User: Which surface of the putative PepSY-like beta-lactamase-inhibitor from Leeuwenhoekiella does this antibody Fv cover?

Target: MKTLTILMISIFLSTTVGAQDLPANQVPANIKTNFELDFKEATHASWEQAGSFYKVDFQSEDLNQSVWYAKDGCLIKQQTPIAYHELPQAVKETLTASYPNIKFNTLLHTKKYGNSTYSLILESDIAKKNQLVFNYKGDEITQ

Starting Fv: VH: QVQLQESGPGLVKPSQTLSLTCSFSGFSLDEENTQNGWIRQPSGKGLEWLAYISWDDDEDYNPSLKSRLTISKDTSKNQVSLKITSVTAADTAVYFCARDEGKGIPYWGQGTLVTVSS VL: DIQMTQSTSSLSASVGDRVTITCRASQRIWFWLAWYQQKPGKAVKLLIYYTSSLQSGVPSRFSGSGSGTDYTLTISSLQQEDFATYFCQQDYHHIPTFGQGTKLEIK

Reply: It covers strands bearing target L63, Q65, Q78, T80, H109 and K111, plus surrounding loops. The light chain (LC) lies across the strands, while the heavy chain (HC) meets target loop residues Y113, Y136 and K137. All structures and binding effects here are computed and would take experiments to confirm. Numbering is sequential along each chain.

User: What comes of LC D to Y at position 91 with H to F at position 94?

Reply: The variant ranks about level, so the start remains the incumbent. In CDR-L3, LC residue 91 hydrogen-bonds to target K111 through its backbone, which tyrosine also offers. LC F94 rests against target Y136 as histidine does.

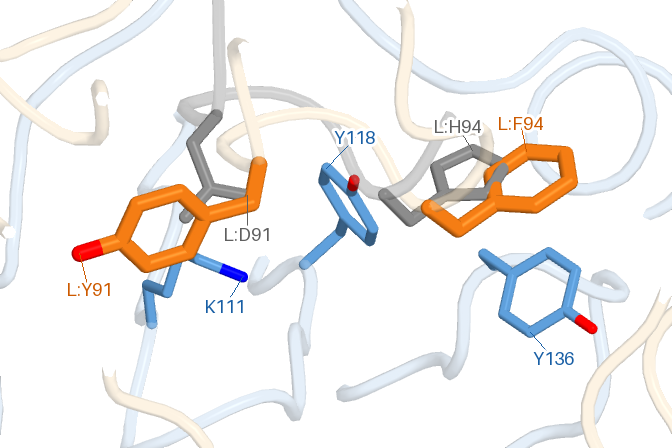
LC D to Y at position 91 and H to F at position 94 near target K111 and Y136, with old side chains gray, new ones orange and target residues blue. Throughout, dashed lines are the polar contacts of just the one model drawn; only those that persist from model to model count as bonds in the text.

User: And LC D to E at position 91 with Y to F at position 92?

Reply: The predicted effect is neutral, and neither is kept. The backbone bond to target K111 persists, while LC F92 stays against target H109 without the hydroxyl's hydrogen bond.

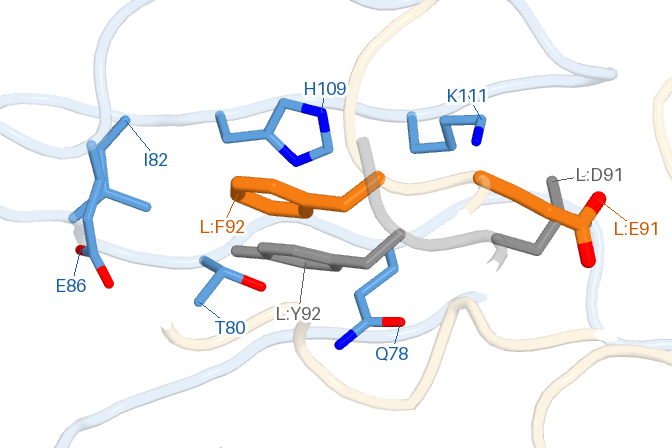
LC D to E at position 91 and Y to F at position 92, near target H109 and K111.

User: What about LC W to F at position 30 with D to S at position 91?

Reply: This variant ranks higher and becomes the incumbent. The smaller CDR-L1 ring keeps target L63 and T80 but leaves E61 and Q65, and LC S91 retains the backbone bond. LC Y50 newly reaches target D38, L75 and Q78, suggesting the chain settles differently.

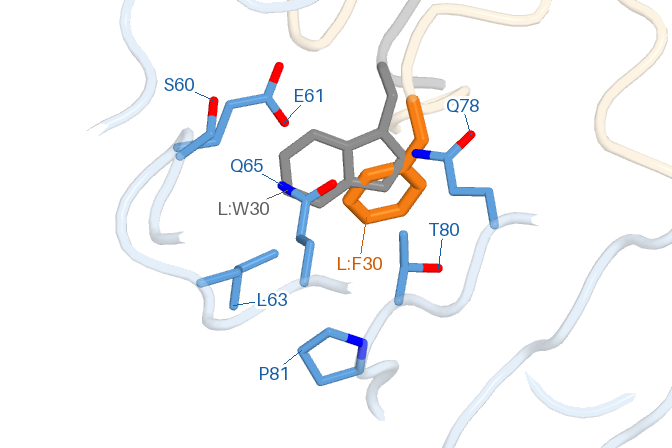
LC W to F at position 30, among target E61, L63, Q65 and T80.

User: Suppose the LC reverts, S to D at position 91?

Reply: The ranking is essentially unchanged, and serine stays. Either residue bonds to target K111 through its backbone. Despite a few added contacts elsewhere, the tie points to LC F30 as the source of the preceding predicted gain.

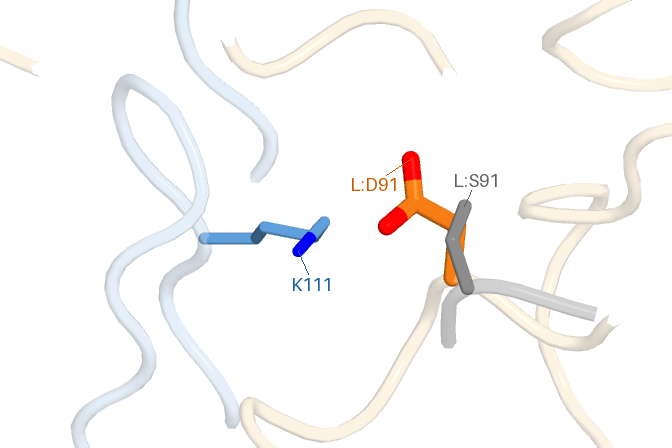
LC S to D at position 91, beside target K111.

User: How does LC R to D at position 28 fare?

Reply: It is far inferior by the score. In the incumbent, LC R28 forms a salt bridge with target E86. Aspartate could be repelled there, though the variant cannot be placed reliably enough to tell.

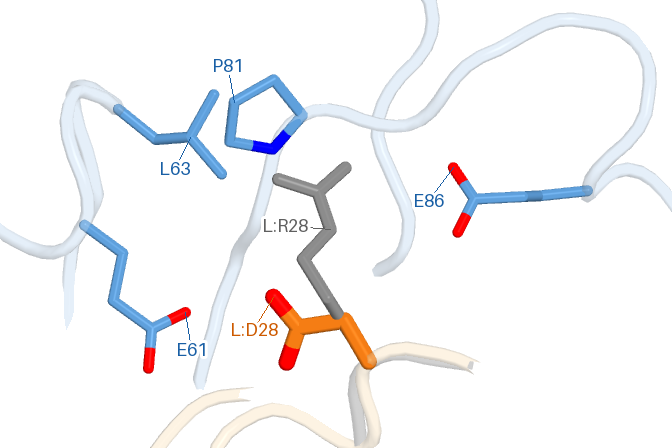
LC R to D at position 28, overlaid on the earlier pose near target E61 and E86.

User: And LC R to V at position 28 with F to Q at position 30?

Reply: The predicted loss is large. The mutations remove both the charge that pairs with target E86 and the ring covering target L63 and T80. No dependable pose emerges, and their effects cannot be separated.

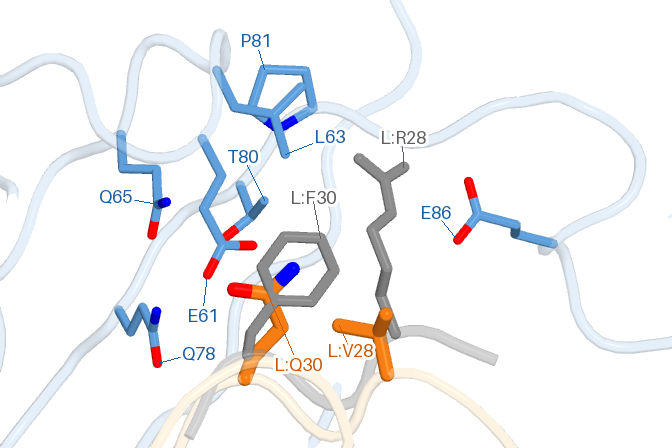
LC R to V at position 28 and F to Q at position 30, with target L63, T80 and E86.

User: What of LC W to Y at position 32 with S to Y at position 52?

Reply: The pair ranks lower. LC Y32 preserves the contacts with target Q78 and K111. In CDR-L2, LC Y52 leans on target K40, whereas serine grazes L37 and D38. LC Y50 loses target L75, perhaps because the added bulk shifts its loop.

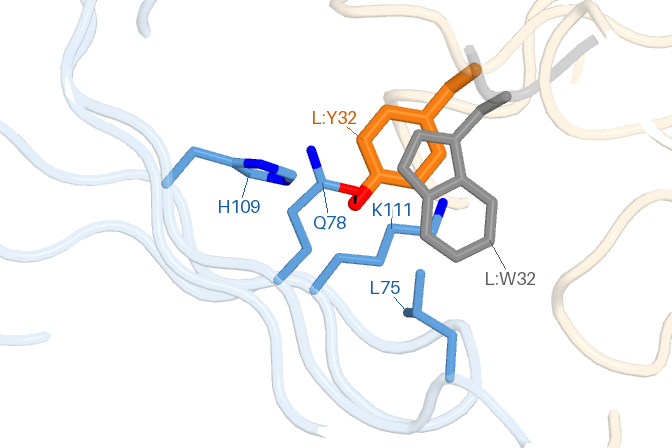
LC W to Y at position 32, near target Q78 and K111.

User: How about HC N to D at position 33 with LC S to D at position 91?

Reply: It roughly ties, leaving the incumbent in place. In CDR-H1, the similarly shaped aspartate keeps asparagine's hydrogen bond to target N115 and adds contact with Y113. The LC backbone still holds target K111.

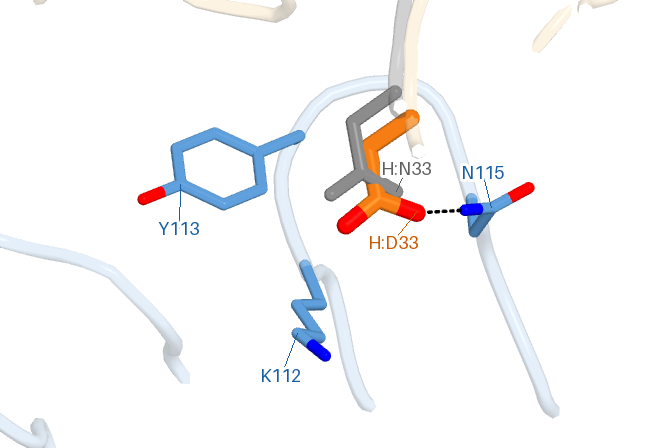
HC N to D at position 33, near target Y113 and N115.

User: And HC D to E at position 58 with LC F to Y at position 30?

Reply: Together they are predicted to destabilize the complex. HC E58 keeps the salt bridge to target K137, and LC Y30 still covers target L63 and T80, so the contacts leave this unexplained.

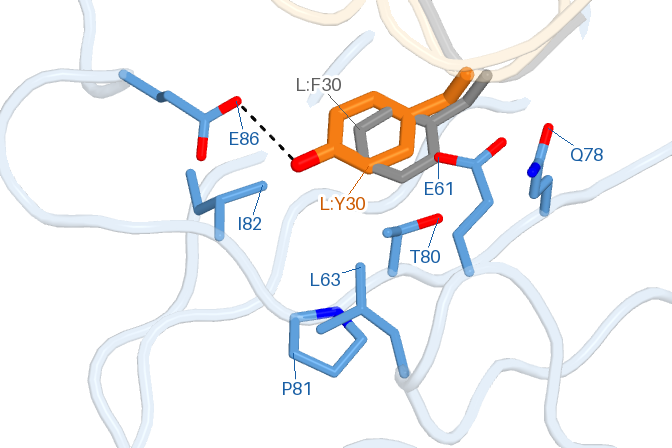
LC F to Y at position 30, beside target L63 and T80.

User: What follows from LC F to T at position 30 with W to D at position 32?

Reply: The predicted effect is negative. LC T30 loses target L63 and only skims Q78 and T80. LC D32 trades the hydrogen bond to target Q78 for a salt bridge with K111, while LC Y50 releases target D38 and Q78. The new charge pair apparently cannot replace the aromatic rings.

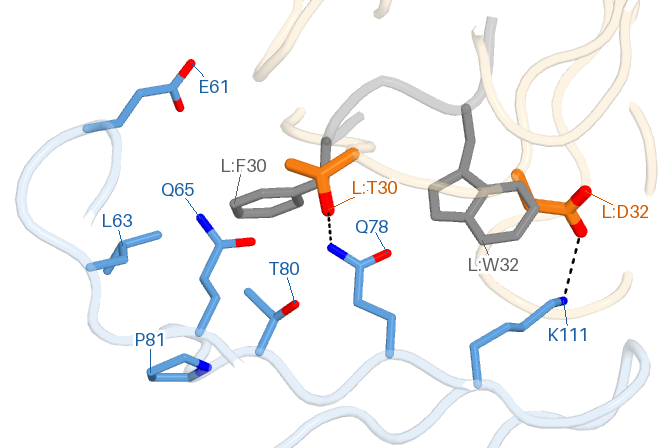
LC F to T at position 30 and W to D at position 32, near target Q78, T80 and K111.

User: What about LC F to Y at position 30 with W to Y at position 32?

Reply: This variant ranks far lower. The incumbent's rings engage target L63, T80, Q78 and K111, but the tyrosines yield no trustworthy pose for comparison. Aromatic character alone seems insufficient.

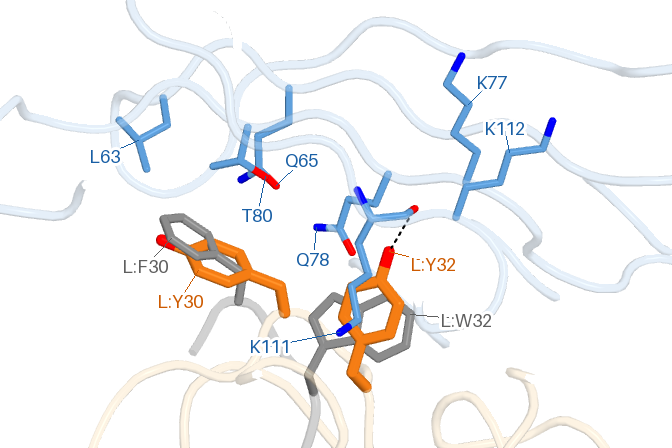
LC F to Y at position 30 and W to Y at position 32, with target L63, Q78 and K111.

User: And HC D to G at position 60 with G to N at position 102?

Reply: That brings a predicted loss. HC G60 gives up the hydrogen bond and packing with target Y136. In CDR-H3, HC N102 gains target Y113 and a bond to the G114 backbone, while HC N33 loses target N115. The losses may outweigh the additions, but neither mutation is isolated.

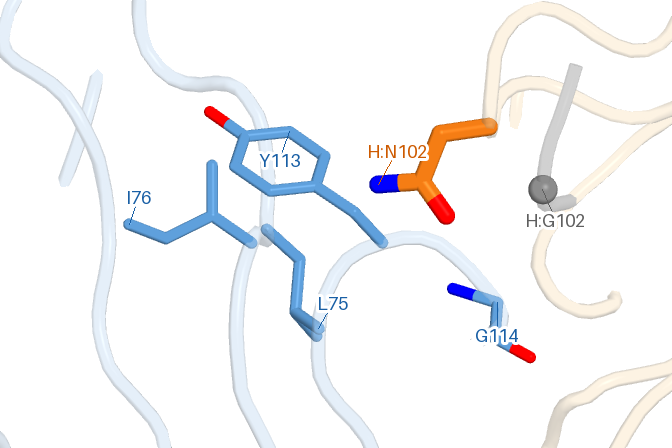
HC G to N at position 102, near target Y113 and G114.

User: What does LC Y to F at position 92 do alone?

Reply: It is superior by the score and joins the incumbent. The ring stays on target H109, and backbone bonds to target H109 and S116 replace the hydroxyl's bond. LC Q27 gains target E86, although LC W32 loses its bond to target Q78. The same mutation is neutral alongside LC E91 and W30, so its benefit seems to depend on context.

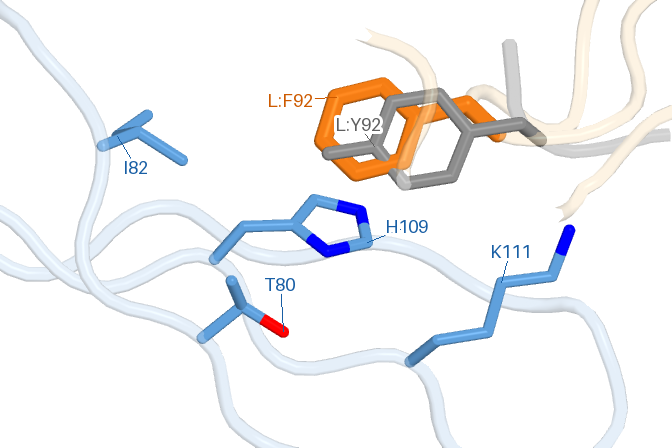
LC Y to F at position 92, among target T80, I82 and H109.

User: How does LC F to I at position 31 compare?

Reply: It is predicted to stabilize the complex and is carried forward. Phenylalanine lies against target E61, whereas isoleucine meets target D38 and F39. LC W32 regains target Q78, and LC Y50 bonds to the backbone of target L75. The smaller, branched side chain may let its neighbours seat better.

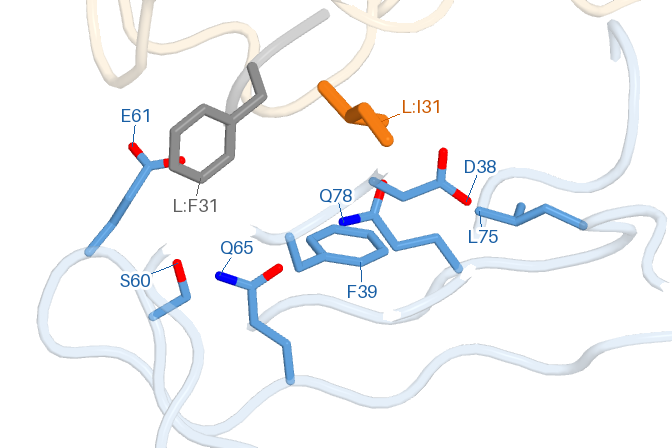
LC F to I at position 31, near target D38, F39 and E61.

User: And LC F to Y at position 30 by itself?

Reply: It ranks lower than the incumbent. The ring keeps target L63 and T80 but leaves E61, and LC R28 exchanges its salt bridge with target E86 for a bond to the E61 backbone. The hydroxyl seems poorly accommodated, consistent with both earlier variants carrying it.

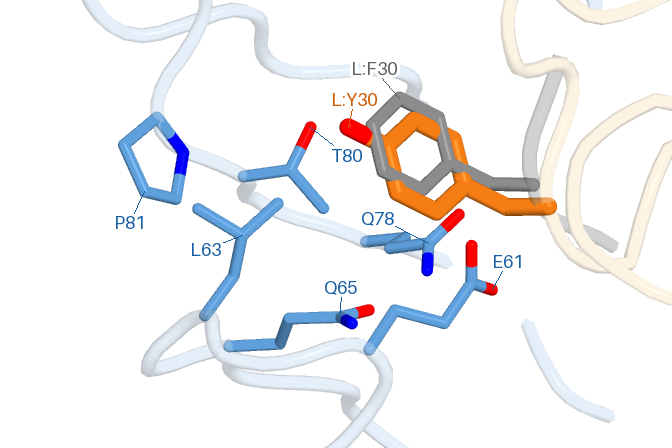
LC F to Y at position 30, with target E61, L63 and T80.

User: What about LC F to N at position 30 with Y to M at position 50?

Reply: The variant is inferior by the score. Small, polar LC N30 merely brushes target Q78 and T80, giving up the ring's packing. LC M50 still touches target L75 but has no hydroxyl to bond with its backbone. Either loss could matter.

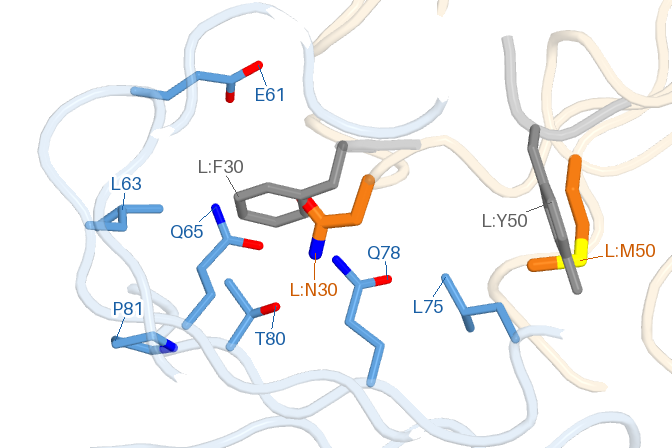
LC F to N at position 30 and Y to M at position 50, near target L63, L75 and T80.

User: And HC Y to F at position 61 with LC I to P at position 95?

Reply: The predicted effect is positive, and both enter the incumbent. HC F61 grazes target Y136, where tyrosine has no lasting contact, and LC P95 gives up isoleucine's contact with Y136. Elsewhere LC F30 gains target Q65 and LC F92 gains target T80, while the bond to target S116 and HC D60's salt bridge disappear. The benefit may be indirect, perhaps from proline shaping CDR-L3, but neither mutation can be credited alone.

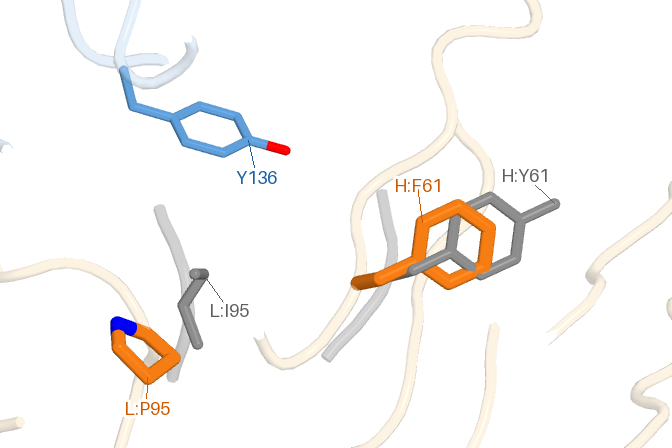
HC Y to F at position 61 and LC I to P at position 95, beside target Y136.

User: Which design ranks highest overall?

Reply: This incumbent, which ranks far above the start and has a confidently predicted interface. It carries HC F61 and LC F30, I31, S91, F92 and P95.

Its sequence: VH: QVQLQESGPGLVKPSQTLSLTCSFSGFSLDEENTQNGWIRQPSGKGLEWLAYISWDDDEDFNPSLKSRLTISKDTSKNQVSLKITSVTAADTAVYFCARDEGKGIPYWGQGTLVTVSS VL: DIQMTQSTSSLSASVGDRVTITCRASQRIFIWLAWYQQKPGKAVKLLIYYTSSLQSGVPSRFSGSGSGTDYTLTISSLQQEDFATYFCQQSFHHPPTFGQGTKLEIK

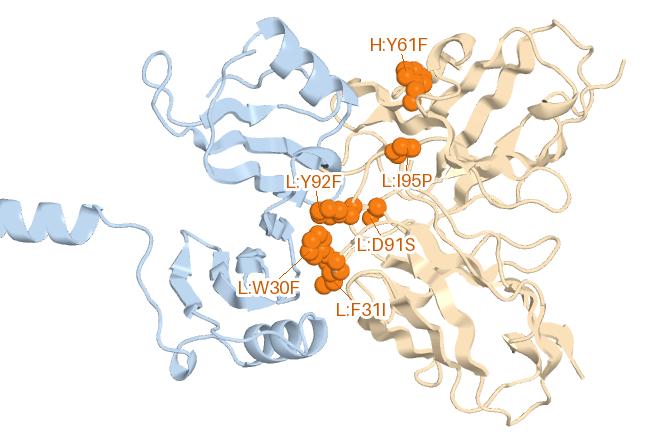
The whole complex, with the target pale blue, the binder pale orange and side chains that differ from the start as orange spheres.

User: What does this target want from a binder?

Reply: The predictions favor closely fitting nonpolar LC side chains: F30 over target L63 and T80, I31 against target D38 and F39, and F92 on target T80, I82 and H109. Beside them sit rings that also hydrogen-bond, LC W32 to target Q78 and LC Y50 to the backbone of target L75. Acidic HC D58 and D60 engage target K137 and Y136, respectively. LC position 91 works through its backbone and appears tolerant.

The predictions disfavor tyrosine at LC position 30 and aspartate at LC position 28, even though R28 makes no steady contact in the final model. Small polar residues at LC position 30, and replacements for LC W32, LC Y50 or HC D60, also look risky, although that evidence comes only from paired mutations.